# Designing an antibody Fv against a hemerythrin-like protein

The target was a hemerythrin-like metal-binding protein from Pseudodesulfovibrio, possibly a single domain of it. The site was a helical surface together with the neighbouring N-terminal loop.

Target sequence: MGLIDWDETMSVGVEEIDIQHRQLILLVNESYEALQRHDEDKIPALLEKMKEYAAVHFETEESYMKRNNYPGLEAHKLKHVRFKKDVEEFQQKKYEKTNLSKLFVYLSRWLTRHIMDEDKRYTVYMRSKA

Starting Fv: VH: EVQLVESGGGLVQPGGSLRLSCAASGFTFSSYTMHWVRQATGKGLEWVSGINPLGGTFYPDSVKGRFTISRENAKNSLYLQMNSLRAGDTAVYYCARDEADEDLEGIIMDVWGQGTTVTVSS VL: DIQMTQSPSTLSASVGDRVTITCRASQSIDDELAWYQQKPGKAPKLLIYKASNLQSGVPSRFSGSGSGTEFTLTISSLQPDDFATYYCKQDLLPPTFGQGTKVEIK

Here is the predicted structure of the unmutated complex.
């Protein structure tokens, strides 16, 4: 069982964003499963892939928000910057069980808020413009 | 006021099944990771399961495959399905809320229910 | 899993005493430690989180310190309401508890 199980209640109503959320979840789950199998050697490469994909995803989200004049764009960008800094700070630490457990709790909480609060607020805004 | 109320405990034979419920109120249930923690009579506390808002579930080896945590966010309800029960599962079972502050990196159970008692009689 | 060991298992004290309880982790947990108080027939109550942060509503006579593998809960002047069992818990996944320290009337 992964750290996050996708279901349709997590959809934000934008197909490209939903696909990207699913891919982030897969990378996070793969990293978590590697920890559970004691394959910690695989986690640095997976975390780097997750970070790179998150950057692509954030650019996509910010582009949608900018094109649609979302008033929350700048606040949302700051959360993306904070995430990148937090992951980079983790990458400078030893990849040992204590630090990895902190990372997975952080990722679980961050993705929850990102998908269920932040991105859904954007789609509610887009519906109100209709 | 934040409140958690467990129910569904009782007496059950070894090999039997039981479903526990936890009713939450006073907070946005759908935003929080939730846990079950148990305590056998006169013993310490043992974490049993967790579920995050996105449905990811967590189990220690002692209950993996036998217990299933689930939630209904629309009903502010948390559940624990317990199968293949053993005498060692006899305990008070607590529902607990995990802190949702993104500045905190640990599992921090800040609100607890009063517990429901499960007795597995051999 | 990270094993948490508390010392002492039972402690006898009088009102007004300074009480110290220690908790040791089997490996470093940085500051990811919480302290809980439990009275008979009641649920645990969070006292301290992240080793040293006092939970809202908890009296200031409680304090926590430590990092890495060694942690301490201190009650500066024991009150009648403080006779209880105290548990440390490490906050990593999977979370684990110490076996408890019962603080009794001397």
């Amino acid at each position: 069982m992964g750290l996050i199980d996708w279901d349709e209640t997590m959809s934000v109503g934008v197909e490209e964003i939903d696909i990207q959320h699913r891919q982030l979840i897969l990378l996070v789950n793969e990293s978590y499963e590697a920890l559970q199998r004691h394959d910690e050697d695989k986690i640095p490469a997976l975390l780097e892939k997750m970070k790179e994909y998150a950057a692509v995803h954030f650019e996509t989200e910010e582009s949608y928000m900018k094109r649609n004049n979302y008033p929350g764009l700048e606040a949302h960008k700051l959360k993306h910057v904070r995430f990148k800094k937090d992951v980079e700070e983790f990458q400078q630490k030893k990849y040992e069980k204590t630090n990895l457990s902190k990372l997975f709790v952080y990722l679980s909480r961050w993705l929850t808020r990102h998908i269920m609060d932040e991105d859904k607020r954007y789609t509610v805004y887009m519906r109100s413009k209709a | 006021e934040v409140q958690l109320v467990e129910s569904g405990g009782g007496l059950v034979q070894p090999g039997g099944s039981l479903r526990l419920s936890c009713a939450a109120s006073g907070f946005t249930f759908s935003s929080y990771t939730m846990h079950w923690v148990r305590q056998a009579t006169g013993k310490g506390l043992e974490w049993v399961s967790g579920i995050n808002p996105l449905g990811g579930t967590f189990y220690p080896d002692s209950v993996k495959g036998r217990f299933t945590i689930s939630r209904e966010n629309a009903k502010n309800s948390l559940y624990l399905q317990m199968n293949s029960l053993r005498a060692g599962d006899t305990a008070v079972y607590y529902c607990a809320r995990d802190e949702a502050d993104e500045d905190l990196e640990g599992i921090i159970m800040d609100v607890w229910g009063q517990g429901t008692t499960v007795t597995v009689s051999s | 899993d990270i094993q948490m060991t508390q010392s002492p298992s039972t402690l006898s004290a009088s009102v007004g005493d300074r009480v110290t309880i220690t908790c040791r982790a089997s490996q470093s947990i940085d500051d990811e430690l919480a302290w809980y108080q439990q009275k008979p027939g009641k649920a645990p109550k969070l006292l301290i989180y992240k080793a040293s942060n006092l939970q809202s509503g908890v009296p200031s006579r409680f304090s926590g310190s430590g990092s890495g593998t060694e942690f301490t809960l201190t009650i500066s002047s024991l009150q009648p309401d403080d006779f209880a069992t105290y548990y440390c818990k490490q906050d990593l996944l999977p979370p684990t508890f110490g076996q408890g320290t019962k603080v009794e009337i001397k």

Numbering is sequential along each chain. Binder residues are marked VH or VL, and unmarked residues belong to the target. All structures and binding effects are model predictions, so experiments might show something different.

At the start, CDR-H2 lay against the N-terminal loop and Thr112, CDR-H3 engaged Arg109 and nearby basic residues, and VL covered Tyr32, Thr98, Ser101 and Lys102. Each round was compared with the parent, the best design up to that point.

## Round 1: VH G56A/G106L and VL L92I

VH Gly56 grazed the N-terminal loop, VH Gly106 hydrogen-bonded through its backbone to Arg109, and VL Leu92 packed against Thr98, Ser101 and Lys102.

Predicted binding was reduced, and no reliable pose emerged. Replacing glycine can crowd or strain a loop, but the three mutations could not be judged separately.

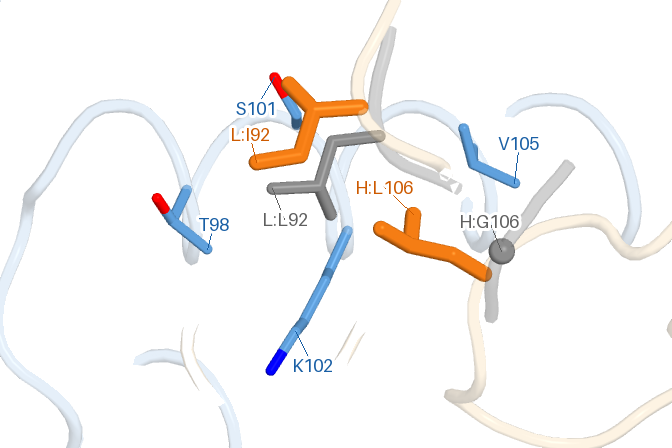
VL L92I and VH G106L near Thr98, Ser101, Lys102 and Val105, with old side chains gray, new ones orange and target residues blue. Throughout, dashed lines are the polar contacts of just the one model drawn; only those that persist from model to model count as bonds in the text.

## Round 2: VH E102Y/I107A and VL S28Y

VH Glu102 formed salt bridges with Lys79 and Arg113, VH Ile107 brushed Val105 and Arg109, and VL Ser28 made a backbone hydrogen bond to Thr98.

The variant scored below the parent, and its placement was uncertain. Removing an acid from a basic patch was one plausible cause, although either other mutation could have contributed.

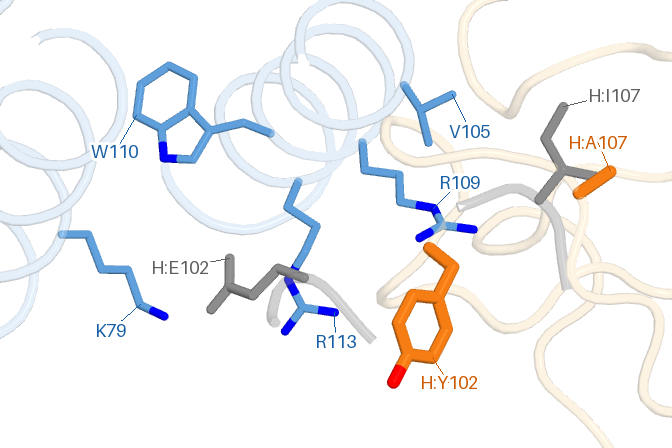
VH E102Y/I107A laid onto the parent's pose, near Lys79, Val105, Arg109, Trp110 and Arg113.

## Round 3: VH P53N

VH Pro53, in CDR-H2, rested on Thr112.

Predicted affinity was lower, with no dependable pose. Proline offers a small nonpolar surface and restrains the backbone, and the polar, more flexible asparagine probably supplied neither.

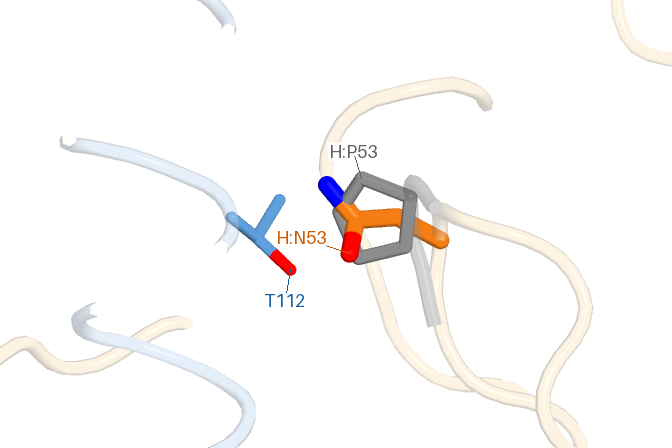
VH P53N beside Thr112.

## Round 4: VL D30P

VL Asp30, in CDR-L1, lay against Lys102 and formed a salt bridge with it.

Predicted binding was reduced, and the complex could not be placed confidently. Proline removed the charge and may also have distorted the loop.

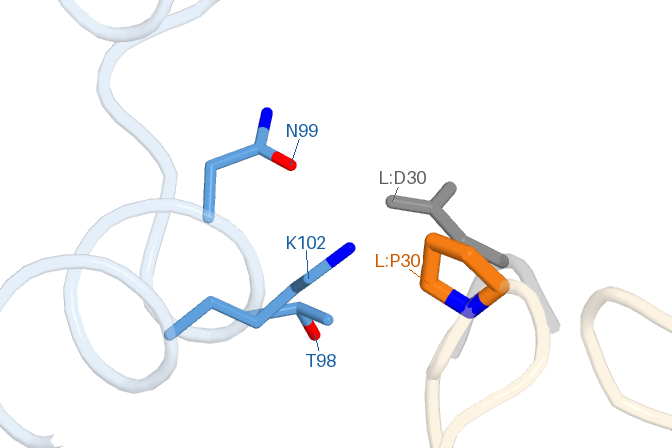
VL D30P near Thr98, Asn99 and Lys102.

## Round 5: VH L104Y

VH Leu104, in CDR-H3, reached Arg109 through a backbone hydrogen bond.

This variant scored below the parent and lacked a trustworthy pose. Tyrosine has the same backbone groups, so its larger side chain may have suited the loop poorly.

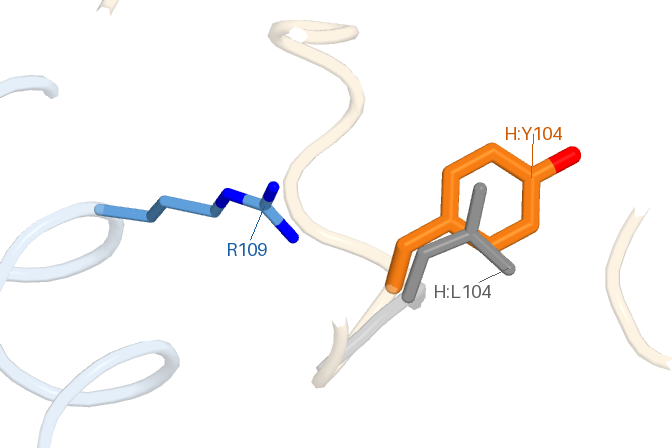
VH L104Y beside Arg109.

## Round 6: VH S31R/E105L and VL N53T

VH Glu105 packed against Lys102, while VH Ser31 and VL Asn53 had no stable target contacts.

Predicted binding was improved, and this variant became the parent. VH Arg31 formed a salt bridge with Asp117, and VH Leu105 packed against Phe90, Lys102 and Tyr106. VL Thr53 made no lasting contact, and VH Asp103 lost its salt bridge to Arg82. Leucine plausibly suited the aromatic rings and lysine's aliphatic stem better than glutamate, but the round did not isolate that effect.

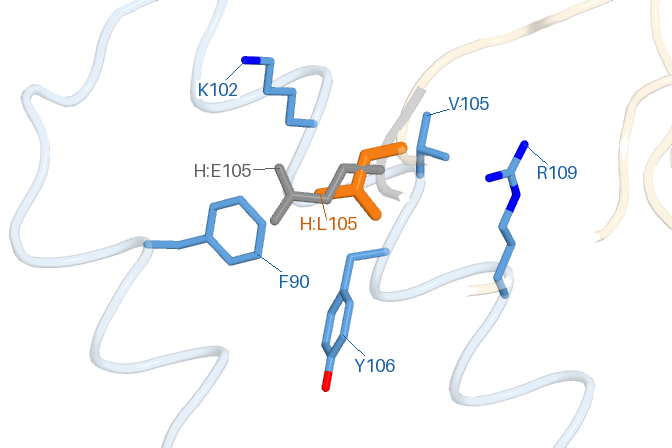
VH E105L among Phe90, Lys102, Val105, Tyr106 and Arg109.

## Round 7: VH F58S

VH Phe58, in CDR-H2, packed against Leu3.

Predicted binding was essentially unchanged, so the parent was kept. VH Ser58 only skimmed Tyr32. Elsewhere, VH Leu54 reached Leu111 and the VH Asp101 backbone bonded to Arg109, while VL Leu92 lost Lys102. The ring seemed dispensable, or these adjustments offset its loss.

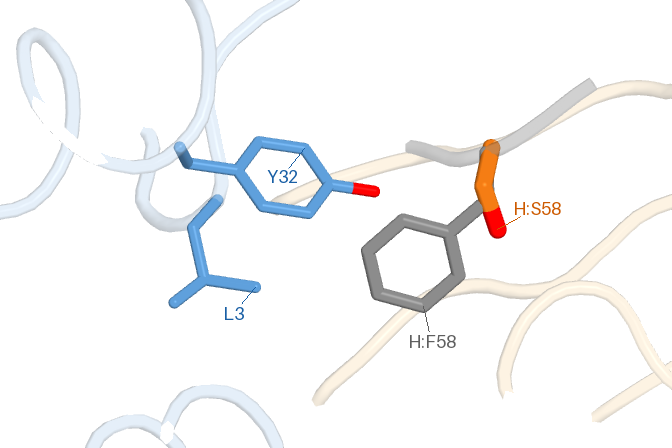
VH F58S near Leu3 and Tyr32.

## Round 8: VH G106E

VH Gly106 had contacted Arg109 through its backbone.

Predicted affinity was lower, and no convincing pose was found. An acid might seem a natural partner for arginine, but both glutamate and the earlier leucine appeared in poorer variants. The loop may have needed glycine's small size or flexibility.

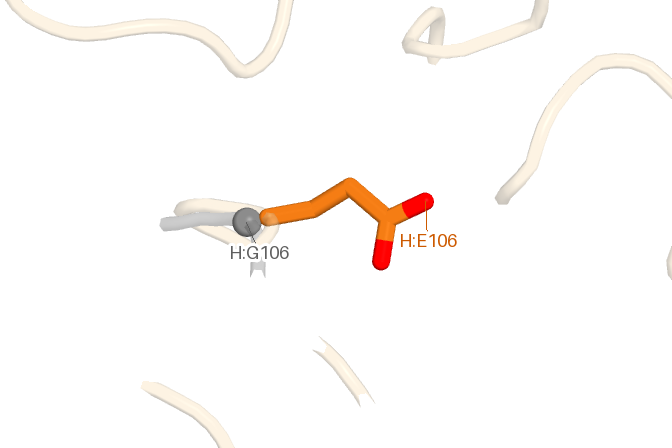
VH G106E, with no target residue close enough to be drawn.

## Round 9: VH R31K

VH Arg31, in CDR-H1, formed the salt bridge with Asp117.

The variant scored level with the parent and was not retained. VH Lys31 had no persistent contact, the VH Gly106–Arg109 and VL Leu92–Lys102 contacts disappeared, and VL Lys50 approached the like-charged Lys102. These contacts did not explain the tie, which suggested that the Asp117 bridge contributed little.

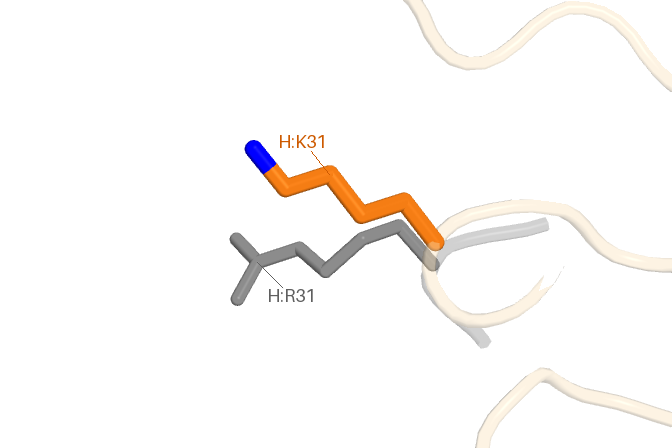
VH R31K with the old binder laid onto the new pose, and no target residue close enough to be drawn.

## Round 10: VL I29T/L93I

VL Ile29 lightly touched Thr98. VL Leu93, in CDR-L3, packed against Tyr32 and made a backbone hydrogen bond to Ser101.

Predicted affinity was higher, and both mutations were carried forward. VL Thr29 made no steady contact, while VL Ile93 kept leucine's interactions and also packed against Ser101. The pose shifted: VH Arg31 bonded to the Met116 backbone, VH Leu54 exchanged Ile4 and Met116 for Ile25 and Leu111, and VH Asn52 lost its bond to Leu3. Isoleucine's branching may have fitted the helix better, but neither mutation was tested alone.

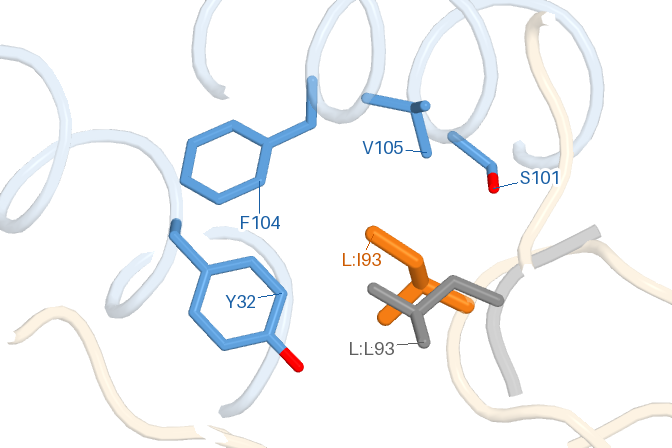
VL L93I near Tyr32, Ser101, Phe104 and Val105.

## Round 11: VH L104Y

In the new parent, VH Leu104 still made its backbone hydrogen bond to Arg109.

Predicted binding was greatly reduced. VH Tyr104 kept the bond, but the pose moved. The VH Glu99–Arg109 and VH Arg31–Met116 bonds were lost, though some N-terminal contacts returned. Together with round 5, this suggested that tyrosine's bulk disturbed how CDR-H3 sat on the target.

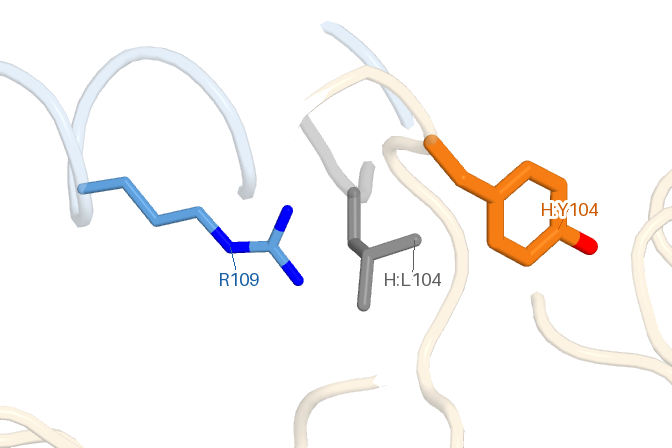
VH L104Y next to Arg109.

## Round 12: VH N52F

VH Asn52, in CDR-H2, by then only grazed Asn29 and Ser108.

Predicted binding was greatly improved, making this the parent. VH Phe52 packed against Leu3, Tyr32 and Ser108. VH Leu54 returned from Ile25 and Leu111 to Ile4 and Met116 and formed a main-chain hydrogen bond with Asp5, while VH Arg31 released Met116. The ring probably filled a largely nonpolar space that asparagine had left open, seating CDR-H2 against the N-terminal loop.

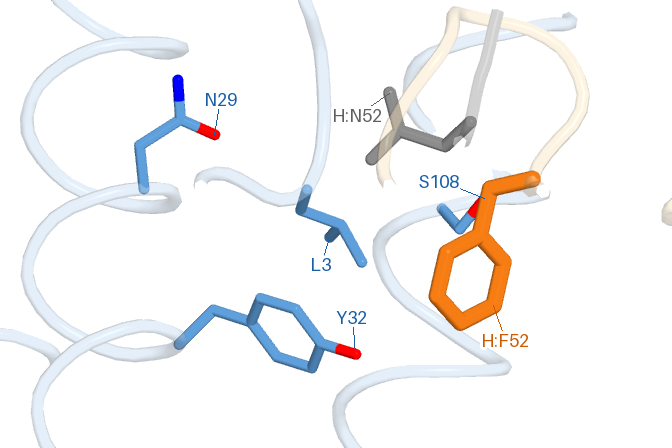
VH N52F among Leu3, Asn29, Tyr32 and Ser108.

## Round 13: VH F52V/G55D

VH Phe52 packed against Leu3, Tyr32 and Ser108, and VH Gly55 lay lightly against Leu3 and Asp5.

The variant scored far below the parent. VH Val52 packed only against Phe104, and VH Asp55 found no stable partner. Despite some gains elsewhere, the main-chain bonds from VH Leu54 to Asp5 and VH Gly56 to Leu3 were lost. Valine may have been too small, and aspartate may have strained the turn or repelled Asp5; their effects could not be separated.

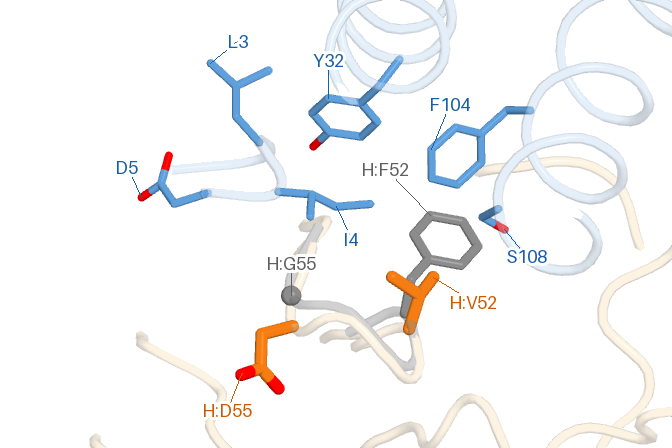
VH F52V/G55D near Leu3, Ile4, Asp5, Tyr32, Phe104 and Ser108.

## Round 14: VL L92F

VL Leu92, in CDR-L3, now packed against Thr98 and Ser101.

Predicted affinity was higher, and the mutation was kept. VL Phe92 covered both residues and reached Lys102, probably because its ring offered a broader surface. VH Phe52 gained Val105 as VL Ile93 lost it, and the VH Thr57 backbone bonded to Tyr32. The VL Asp30–Lys102 salt bridge disappeared, so it seemed inessential here.

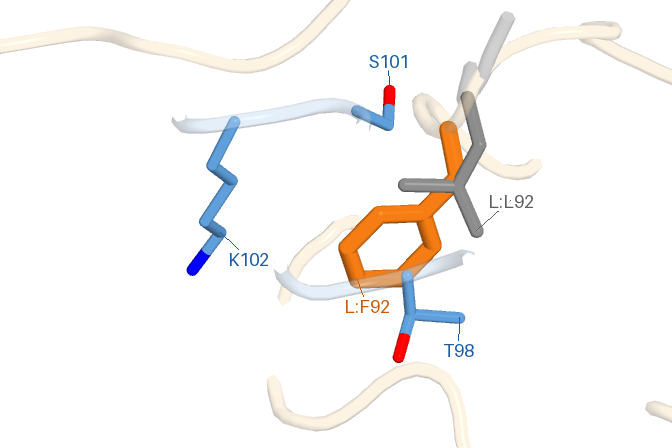
VL L92F against Thr98, Ser101 and Lys102.

## The final design

The round 14 variant was the overall best, carrying VH S31R/N52F/E105L and VL I29T/N53T/L92F/L93I. Its predicted binding was far better than the starting design's, and its interface was modelled with confidence.

Final Fv: VH: EVQLVESGGGLVQPGGSLRLSCAASGFTFSRYTMHWVRQATGKGLEWVSGIFPLGGTFYPDSVKGRFTISRENAKNSLYLQMNSLRAGDTAVYYCARDEADEDLLGIIMDVWGQGTTVTVSS VL: DIQMTQSPSTLSASVGDRVTITCRASQSTDDELAWYQQKPGKAPKLLIYKASTLQSGVPSRFSGSGSGTEFTLTISSLQPDDFATYYCKQDFIPPTFGQGTKVEIK

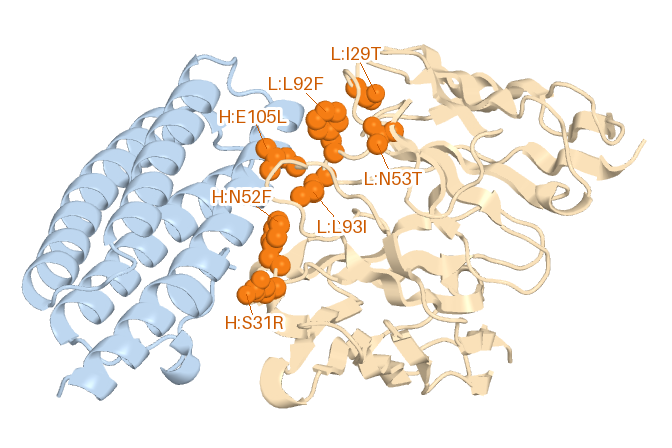
The final complex, with the target pale blue, the binder pale orange and side chains that differ from the start as orange spheres.

## What the predictions favored

The clearest preferences were for phenylalanine at VH 52, against Leu3, Tyr32, Val105 and Ser108, and at VL 92, across Thr98, Ser101 and Lys102. Aliphatic side chains at VH 105 and VL 93 accompanied predicted gains, though only alongside other mutations.

The predictions also favored preserving loop shape. In CDR-H2, VH Pro53 and VH Leu54 supplied nonpolar packing around Thr112, while VH Leu54 and VH Gly56 paired with the N-terminal backbone. CDR-H3 presented its backbone to Arg109 and Arg113. Acids at VH 102 and VL 32 complemented Arg113 and Lys102, although neither was tested alone. VH 31 and VH 58 appeared more tolerant.

Changes to avoid, by these predictions, were asparagine at VH 53, tyrosine at VH 104, replacement of VH Gly106, proline at VL 30, and the combination VH F52V/G55D.